YoeB is a bacterial endoribonuclease, the toxin of a toxin-antitoxin pair. The site considered here lay near its N terminus, where a short strand runs into a helix, with a second helix alongside.

Target sequence: MKIVWDENAWDDYVWWQGQDRKILRRINALIQDIARNGNEGIGKPEPLKHGFQGYWSRRINDEHRLVYRTTGDEIRVAQCRYHYGR

Starting nanobody: EVQLVESGGGLVQPGGSLRLSCAASGFTFSSYGMSWVRQAPGKGLEWIGNISSKGTLYYNPSLKSLVTISRDNSKNTLYLQMNSLRAEDTATYYCARESLIVELEPDTLLDYYDYWGQGTTVTVSS

Predicted starting complex, target first:
Amino acid sequence: MKIVWDENAWDDYVWWQGQDRKILRRINALIQDIARNGNEGIGKPEPLKHGFQGYWSRRINDEHRLVYRTTGDEIRVAQCRYHYGR
Amino acid sequence: EVQLVESGGGLVQPGGSLRLSCAASGFTFSSYGMSWVRQAPGKGLEWIGNISSKGTLYYNPSLKSLVTISRDNSKNTLYLQMNSLRAEDTATYYCARESLIVELEPDTLLDYYDYWGQGTTVTVSS
């Protein structure tokens, strides 16, 4: 399974390196859980609607979400800072 | 063949300044984010900061006041400006290319770097 980062999601991930590395560890754990369990598992997986069809979210914490989709053998990360649609 | 070659290291006095360069070849430089990382003698790797393909900058907050990262896409060159250098800034300085596609289970941000330079050594000493 490959992790494929949207450029904006990658910028979020690097931003977390400078802010809180525990958040990076949480994001990595969520991605690993997606790889093992698909759209079920930790972080309260939720399907997204309205222009985000096919995407899901997982909770990083109260403020932040991991937004992703799975296609074939890829996990495509769209965002890992803030709520989707911001 | 992807190559990254750092230069500009050397001996500098405390309080001094130094600009490091990283010459890139073998790939479309303007399409990749680039990072600087350093390793002091006997220590682990320390992330300094990055610059995205679009010029967005993020820094290690402990180093932010000391460093400035820039790139010149027309010269395929990444730069690290360091000011007010201290003895603890003595290290080998590496540039690295970011990859947005990785196999599962990275441990750290550094696991996303697919090519590294050989490094250039900076010694801060009287």

All structures and outcomes below were computed, not measured, and real binding may differ. Numbering is sequential along each chain rather than by an antibody scheme.

At the outset, the binder's CDR3 paired with the target strand through backbone hydrogen bonds to I3 and W5 and covered the aromatic residues W5, W10 and Y13. CDR2 and the framework lay along the target helix from E7 to G18.

The combined S52->G, T56->I, V102->L and Y112->F mutations sharply reduced predicted affinity and were dropped. Binder V102 had paired with target I3, and Y112 had hydrogen-bonded to target W5, whereas the two CDR2 residues had made little or no contact. The mutant could not be placed reliably, and no single mutation could be blamed.

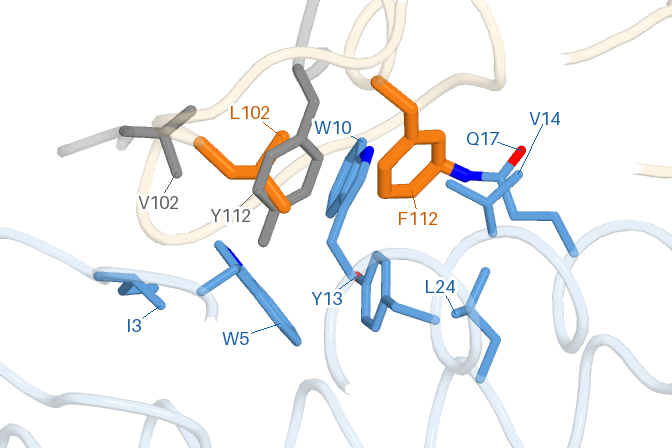
Binder Y112->F and V102->L near target I3, W5, W10 and Y13, with old side chains gray, new ones orange and target residues blue. The close-ups each come from a single predicted structure, whose polar contacts are dashed; a bond that most other predictions lack is treated as absent in the text.

With Y58->N in place, predicted binding rose, and this mutant became the working design. The CDR2 tyrosine had rested against target D11, V14 and W15. Asparagine touched only V14, while framework W47 gained contact with target G18. A smaller polar residue perhaps let the binder settle more comfortably against the helix.

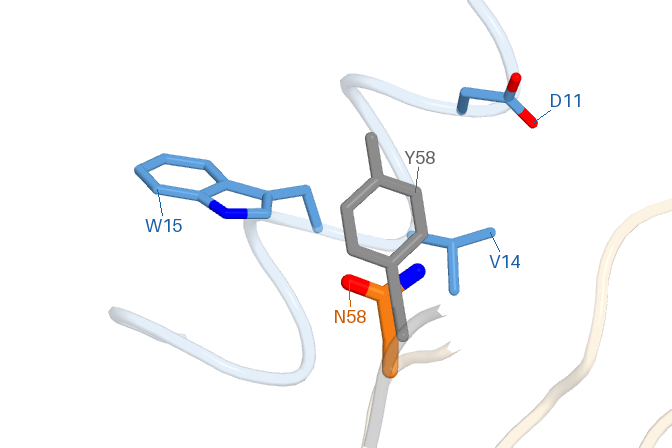
Binder Y58->N beside target D11, V14 and W15.

E98->V, in CDR3, left computed affinity about as it was and was not kept. Valine still touched target W10 but lacked glutamate's hydrogen bond to it, and binder W47 lost contact with target G18. That hydrogen bond therefore appeared dispensable.

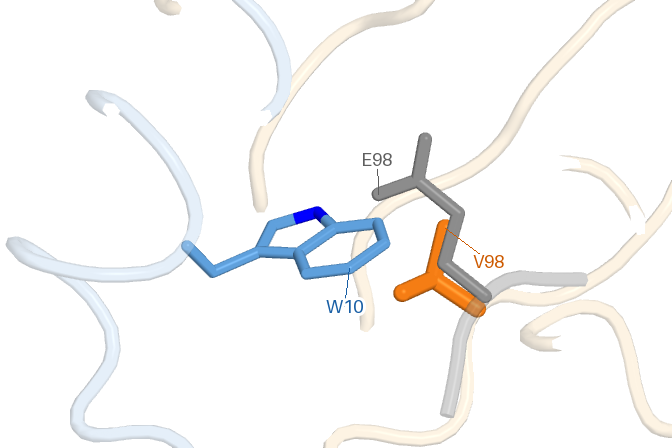
Binder E98->V beside target W10.

According to the structural model, Y59->A left binding essentially unaffected. Either side chain at this CDR2 position merely grazed target G18, so there was presumably little to lose. Tyrosine stayed.

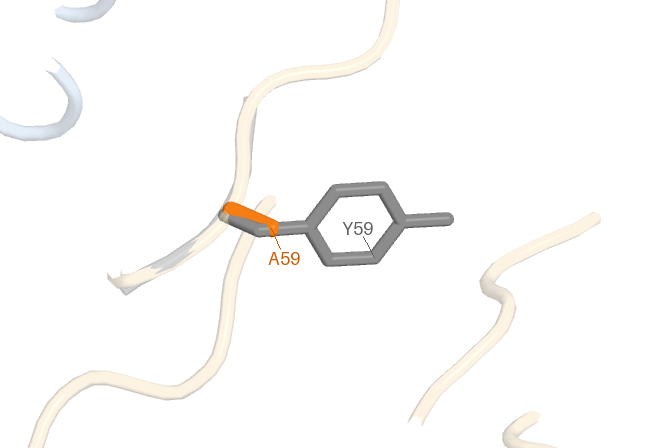
Binder Y59->A, with no target residue near enough to draw.

The Y112->V mutant, set against the working design, was predicted to be a far weaker binder and was discarded. The CDR3 tyrosine had nestled among target W5, W10 and Y13, hydrogen-bonding to W5. With valine, no dependable complex emerged, probably because a short branched side chain can neither span that aromatic surface nor form the bond.

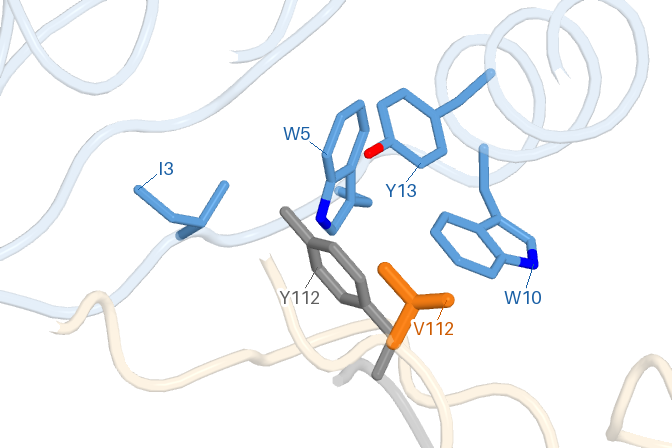
Binder Y112->V among target I3, W5, W10 and Y13.

The N58->L substitution greatly reduced expected affinity, so asparagine remained. Binder N58 had leaned on target V14, whereas the leucine mutant had no well-defined placement. Leucine resembles asparagine in size and, unlike both asparagine and tyrosine, has no polar group, which suggested that polarity mattered here.

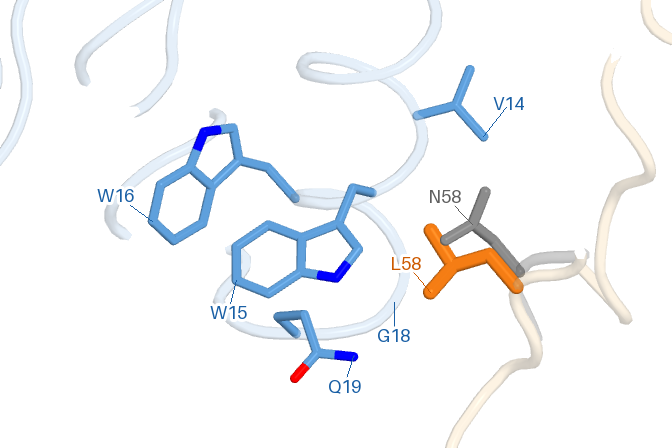
Binder N58->L near target V14, W15 and G18.

With I101->Y in place, modelled binding stayed level, and the mutation was not adopted. Tyrosine lay against target K2 and V4, just as the CDR3 isoleucine had. This face of the strand apparently accommodated a ring without rewarding it.

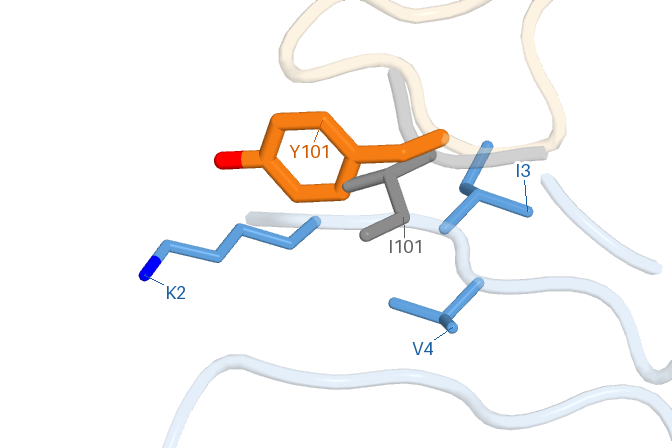
Binder I101->Y alongside target K2, I3 and V4.

I101->T left predicted affinity much as it was, and isoleucine again stayed. The smaller threonine kept the contact with target K2 but lost V4, implying that side-chain packing here contributed little.

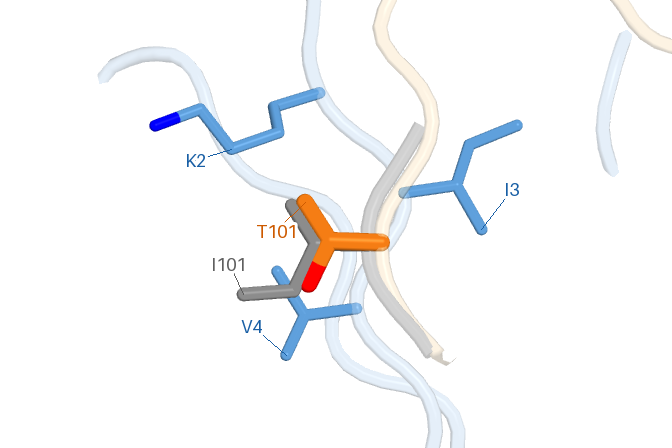
Binder I101->T alongside target K2, I3 and V4.

According to the model, E98->F, S99->Y, V102->Q and Y112->R together decreased binding severely, and none was kept. Binder E98, V102 and Y112 had hydrogen-bonded to target W10, I3 and W5 respectively, while S99 had only brushed W10. The mutant's orientation was uncertain. Loss of the ring at position 112 was one plausible cause among several.

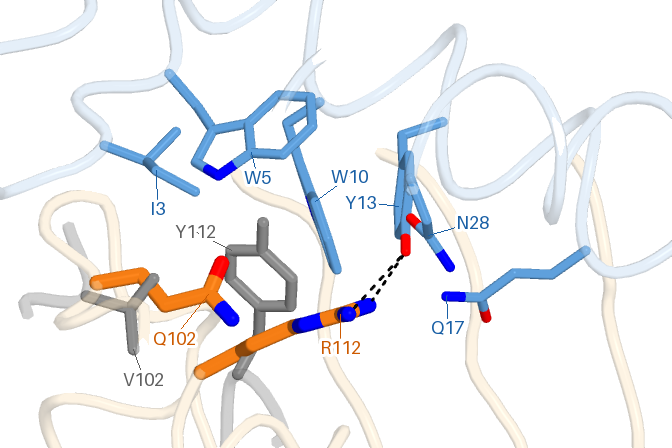
Binder Y112->R and V102->Q near target I3, W5, W10 and Y13.

The L100->R mutant was a stronger predicted binder than the working design and replaced it. Arginine preserved this CDR3 position's backbone pairing with target W5 and its packing against W5, E7 and W10, while adding a hydrogen bond to the W5 backbone. Elsewhere, binder E105 gained a salt bridge to target R36, although W47 lost contact with target V14. The new polar interactions may have accounted for the gain.

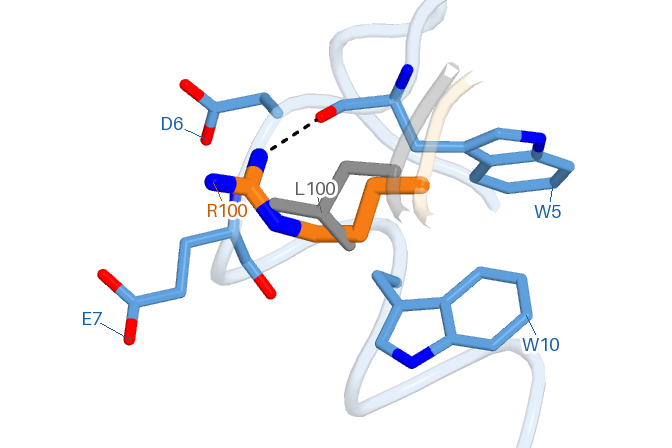
Binder L100->R beside target W5, D6, E7 and W10.

The R100->K, E105->Y, P106->L and Y112->P substitutions jointly cut computed affinity by a wide margin and were rejected. They replaced the binder's partners for target W5 and R36, along with a proline that had touched target I3 and bonded through its backbone to Q32. No trustworthy arrangement was found. Removing one proline and introducing another could also have reshaped CDR3.

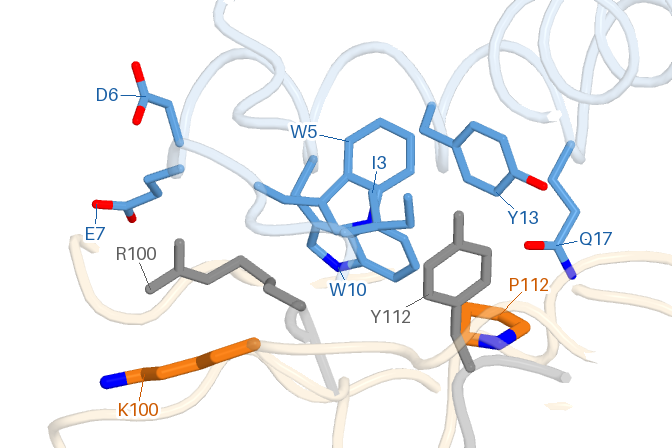
Binder R100->K and Y112->P near target W5, E7, W10 and Y13.

With Y112->W in place, predicted binding fell, and the working design stood. Tryptophan kept the aromatic contacts and reached target I3 and I31, but hydrogen-bonded to Y13 instead of W5. Binder L104 gained backbone pairing with target M1 and contact with I3, while binder E103, E105 and P106 lost their hold on target K2, R36 and I3 respectively. The larger ring seemed to rearrange this version of the loop at a net cost.

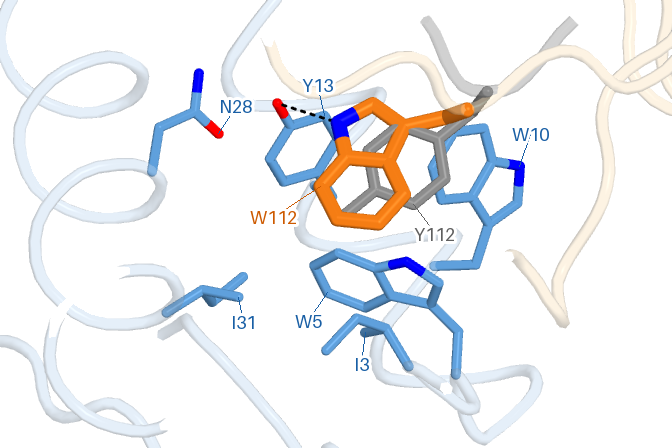
Binder Y112->W among target I3, W5, W10, Y13 and I31.

Taken together, R100->L, V102->H, T108->G and Y112->W improved expected affinity, and all were carried forward. Binder H102 kept the backbone pairing with target I3, packed against W5 and W10, and hydrogen-bonded to W5, as binder Y112 formerly had. W112 now lay against target W10, Y13 and Q17. Binder L104 paired with target M1, and W47 regained target V14. Losses included the arginine's extra hydrogen bond, the salt bridge to target R36 and the faint contacts of binder T108.

Histidine may have complemented tryptophan by taking over at target W5, with glycine giving the loop room to adjust, but their separate contributions were not established.

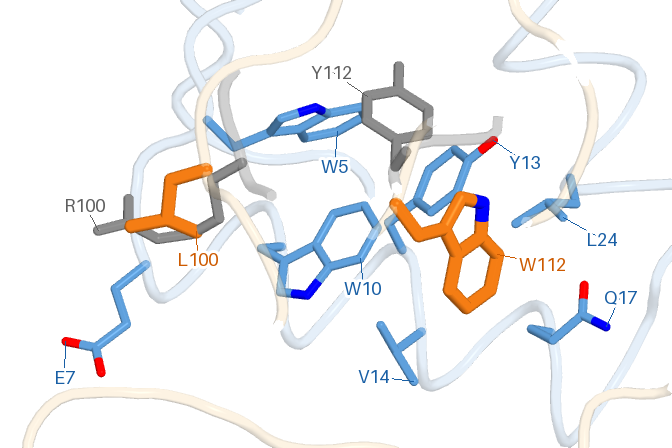
Binder R100->L and Y112->W near target W5, E7, W10, Y13 and Q17.

In the model, L104->I left binding about the same and was not retained. Isoleucine preserved the backbone bond to target M1 and the packing against M1 and A35, and also reached K2, I3 and I75. These added contacts brought no evident benefit.

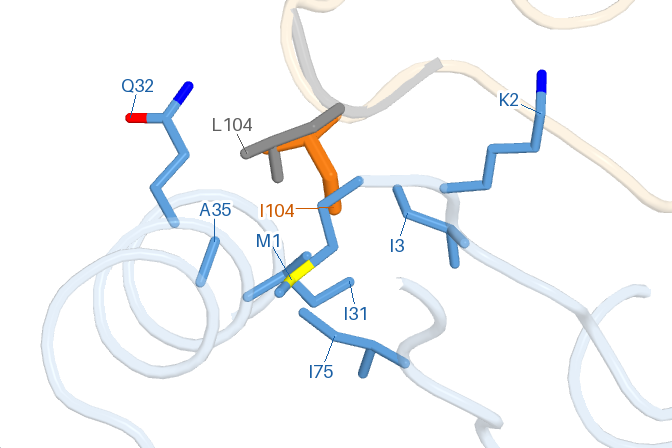
Binder L104->I near target M1, K2, I3, A35 and I75.

The mutant carrying S53->T, I101->P, E103->D and L104->F was computed to bind far more weakly than the working design and was set aside. Binder S53 had hydrogen-bonded to target E7, E103 had formed a salt bridge with target K2, and I101 and L104 had lined the target's first residues. No secure binding mode remained. Proline may have distorted the paired strand, though it was not tested alone.

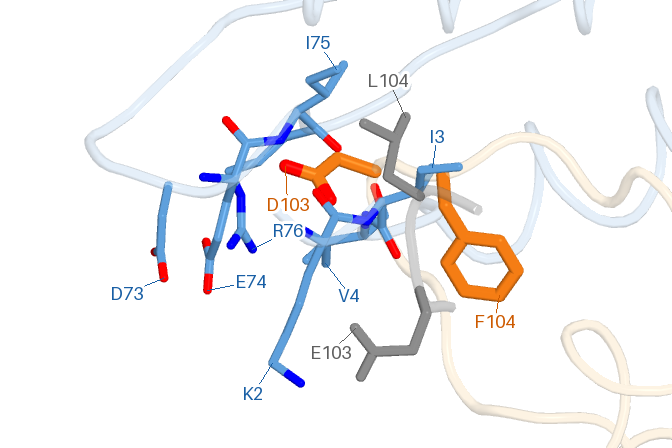
Binder L104->F and E103->D, overlaid on the working design's pose, near target K2, I3, V4 and I75.

The E98->Y substitution markedly reduced predicted affinity, so glutamate stayed. Tyrosine traded the hydrogen bond to target W10 for packing against W10 and V14, while binder N58 lost target V14 and L100 lost its packing against target W5. Since valine had earlier been tolerated without that bond, crowding by the ring was the likelier cause.

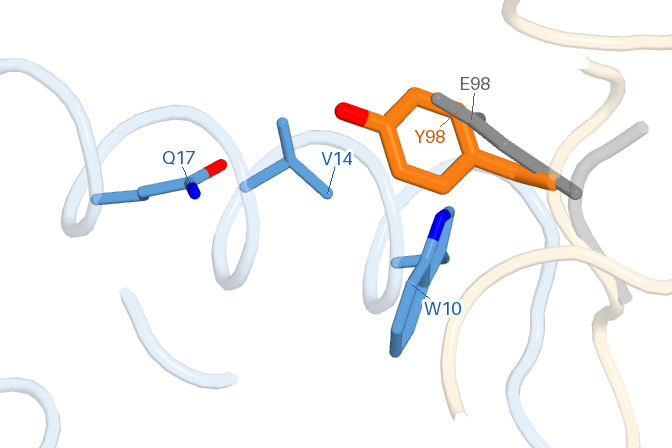
Binder E98->Y beside target W10, V14 and Q17.

With L100->I, H102->L, P106->D and W112->Q in place, modelled binding fell steeply, and none was adopted. Backbone pairing survived, but binder I100 packed only against target W10, and L102 could not offer histidine's hydrogen bond to target W5. Q112 bonded to target Q17 but brought no ring to W10 and Y13, D106 made no lasting contact, and S53 lost its bond to target E7. Poorer coverage of the aromatic patch probably contributed.

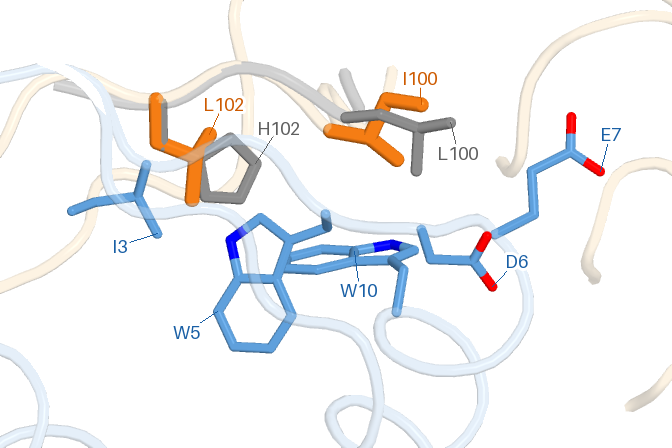
Binder H102->L and L100->I near target I3, W5, E7 and W10.

The best design overall carried Y58->N, V102->H, T108->G and Y112->W, with position 100 returned to leucine. It was predicted to bind far better than the start, through a confidently modelled interface.

Final sequence: EVQLVESGGGLVQPGGSLRLSCAASGFTFSSYGMSWVRQAPGKGLEWIGNISSKGTLNYNPSLKSLVTISRDNSKNTLYLQMNSLRAEDTATYYCARESLIHELEPDGLLDWYDYWGQGTTVTVSS

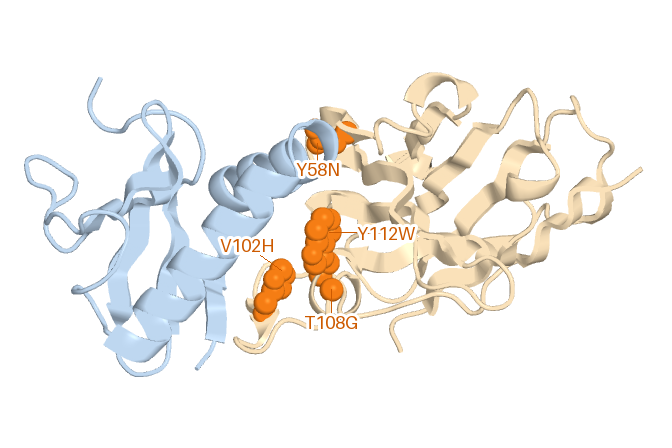
The final complex, with the target pale blue, the binder pale orange and side chains that differ from the start as orange spheres.

The predictions favored a binder whose CDR3 backbone, at positions 100, 102 and 104, paired with target W5, I3 and M1, and whose side chains covered target W5, W10 and Y13. That patch was best served by a large aromatic residue at binder position 112 and a hydrogen-bond partner for target W5, either Y112 itself or H102 accompanying W112. Leucine or arginine suited position 100, while positions 101 and 104 allowed some variation. Along the helix, compact, polar asparagine was preferred at binder position 58, with binder W47, N50 and P61 covering target V14, Q17 and G18. Binder S53, K54 and E103 added polar links to target E7, N8 and K2.

The predictions disfavored leucine at binder position 58, a bulky ring at 98, a small aliphatic residue at 112, and tryptophan at 112 without accompanying changes in the loop. Proline within the paired strand was also suspect, though on weaker evidence.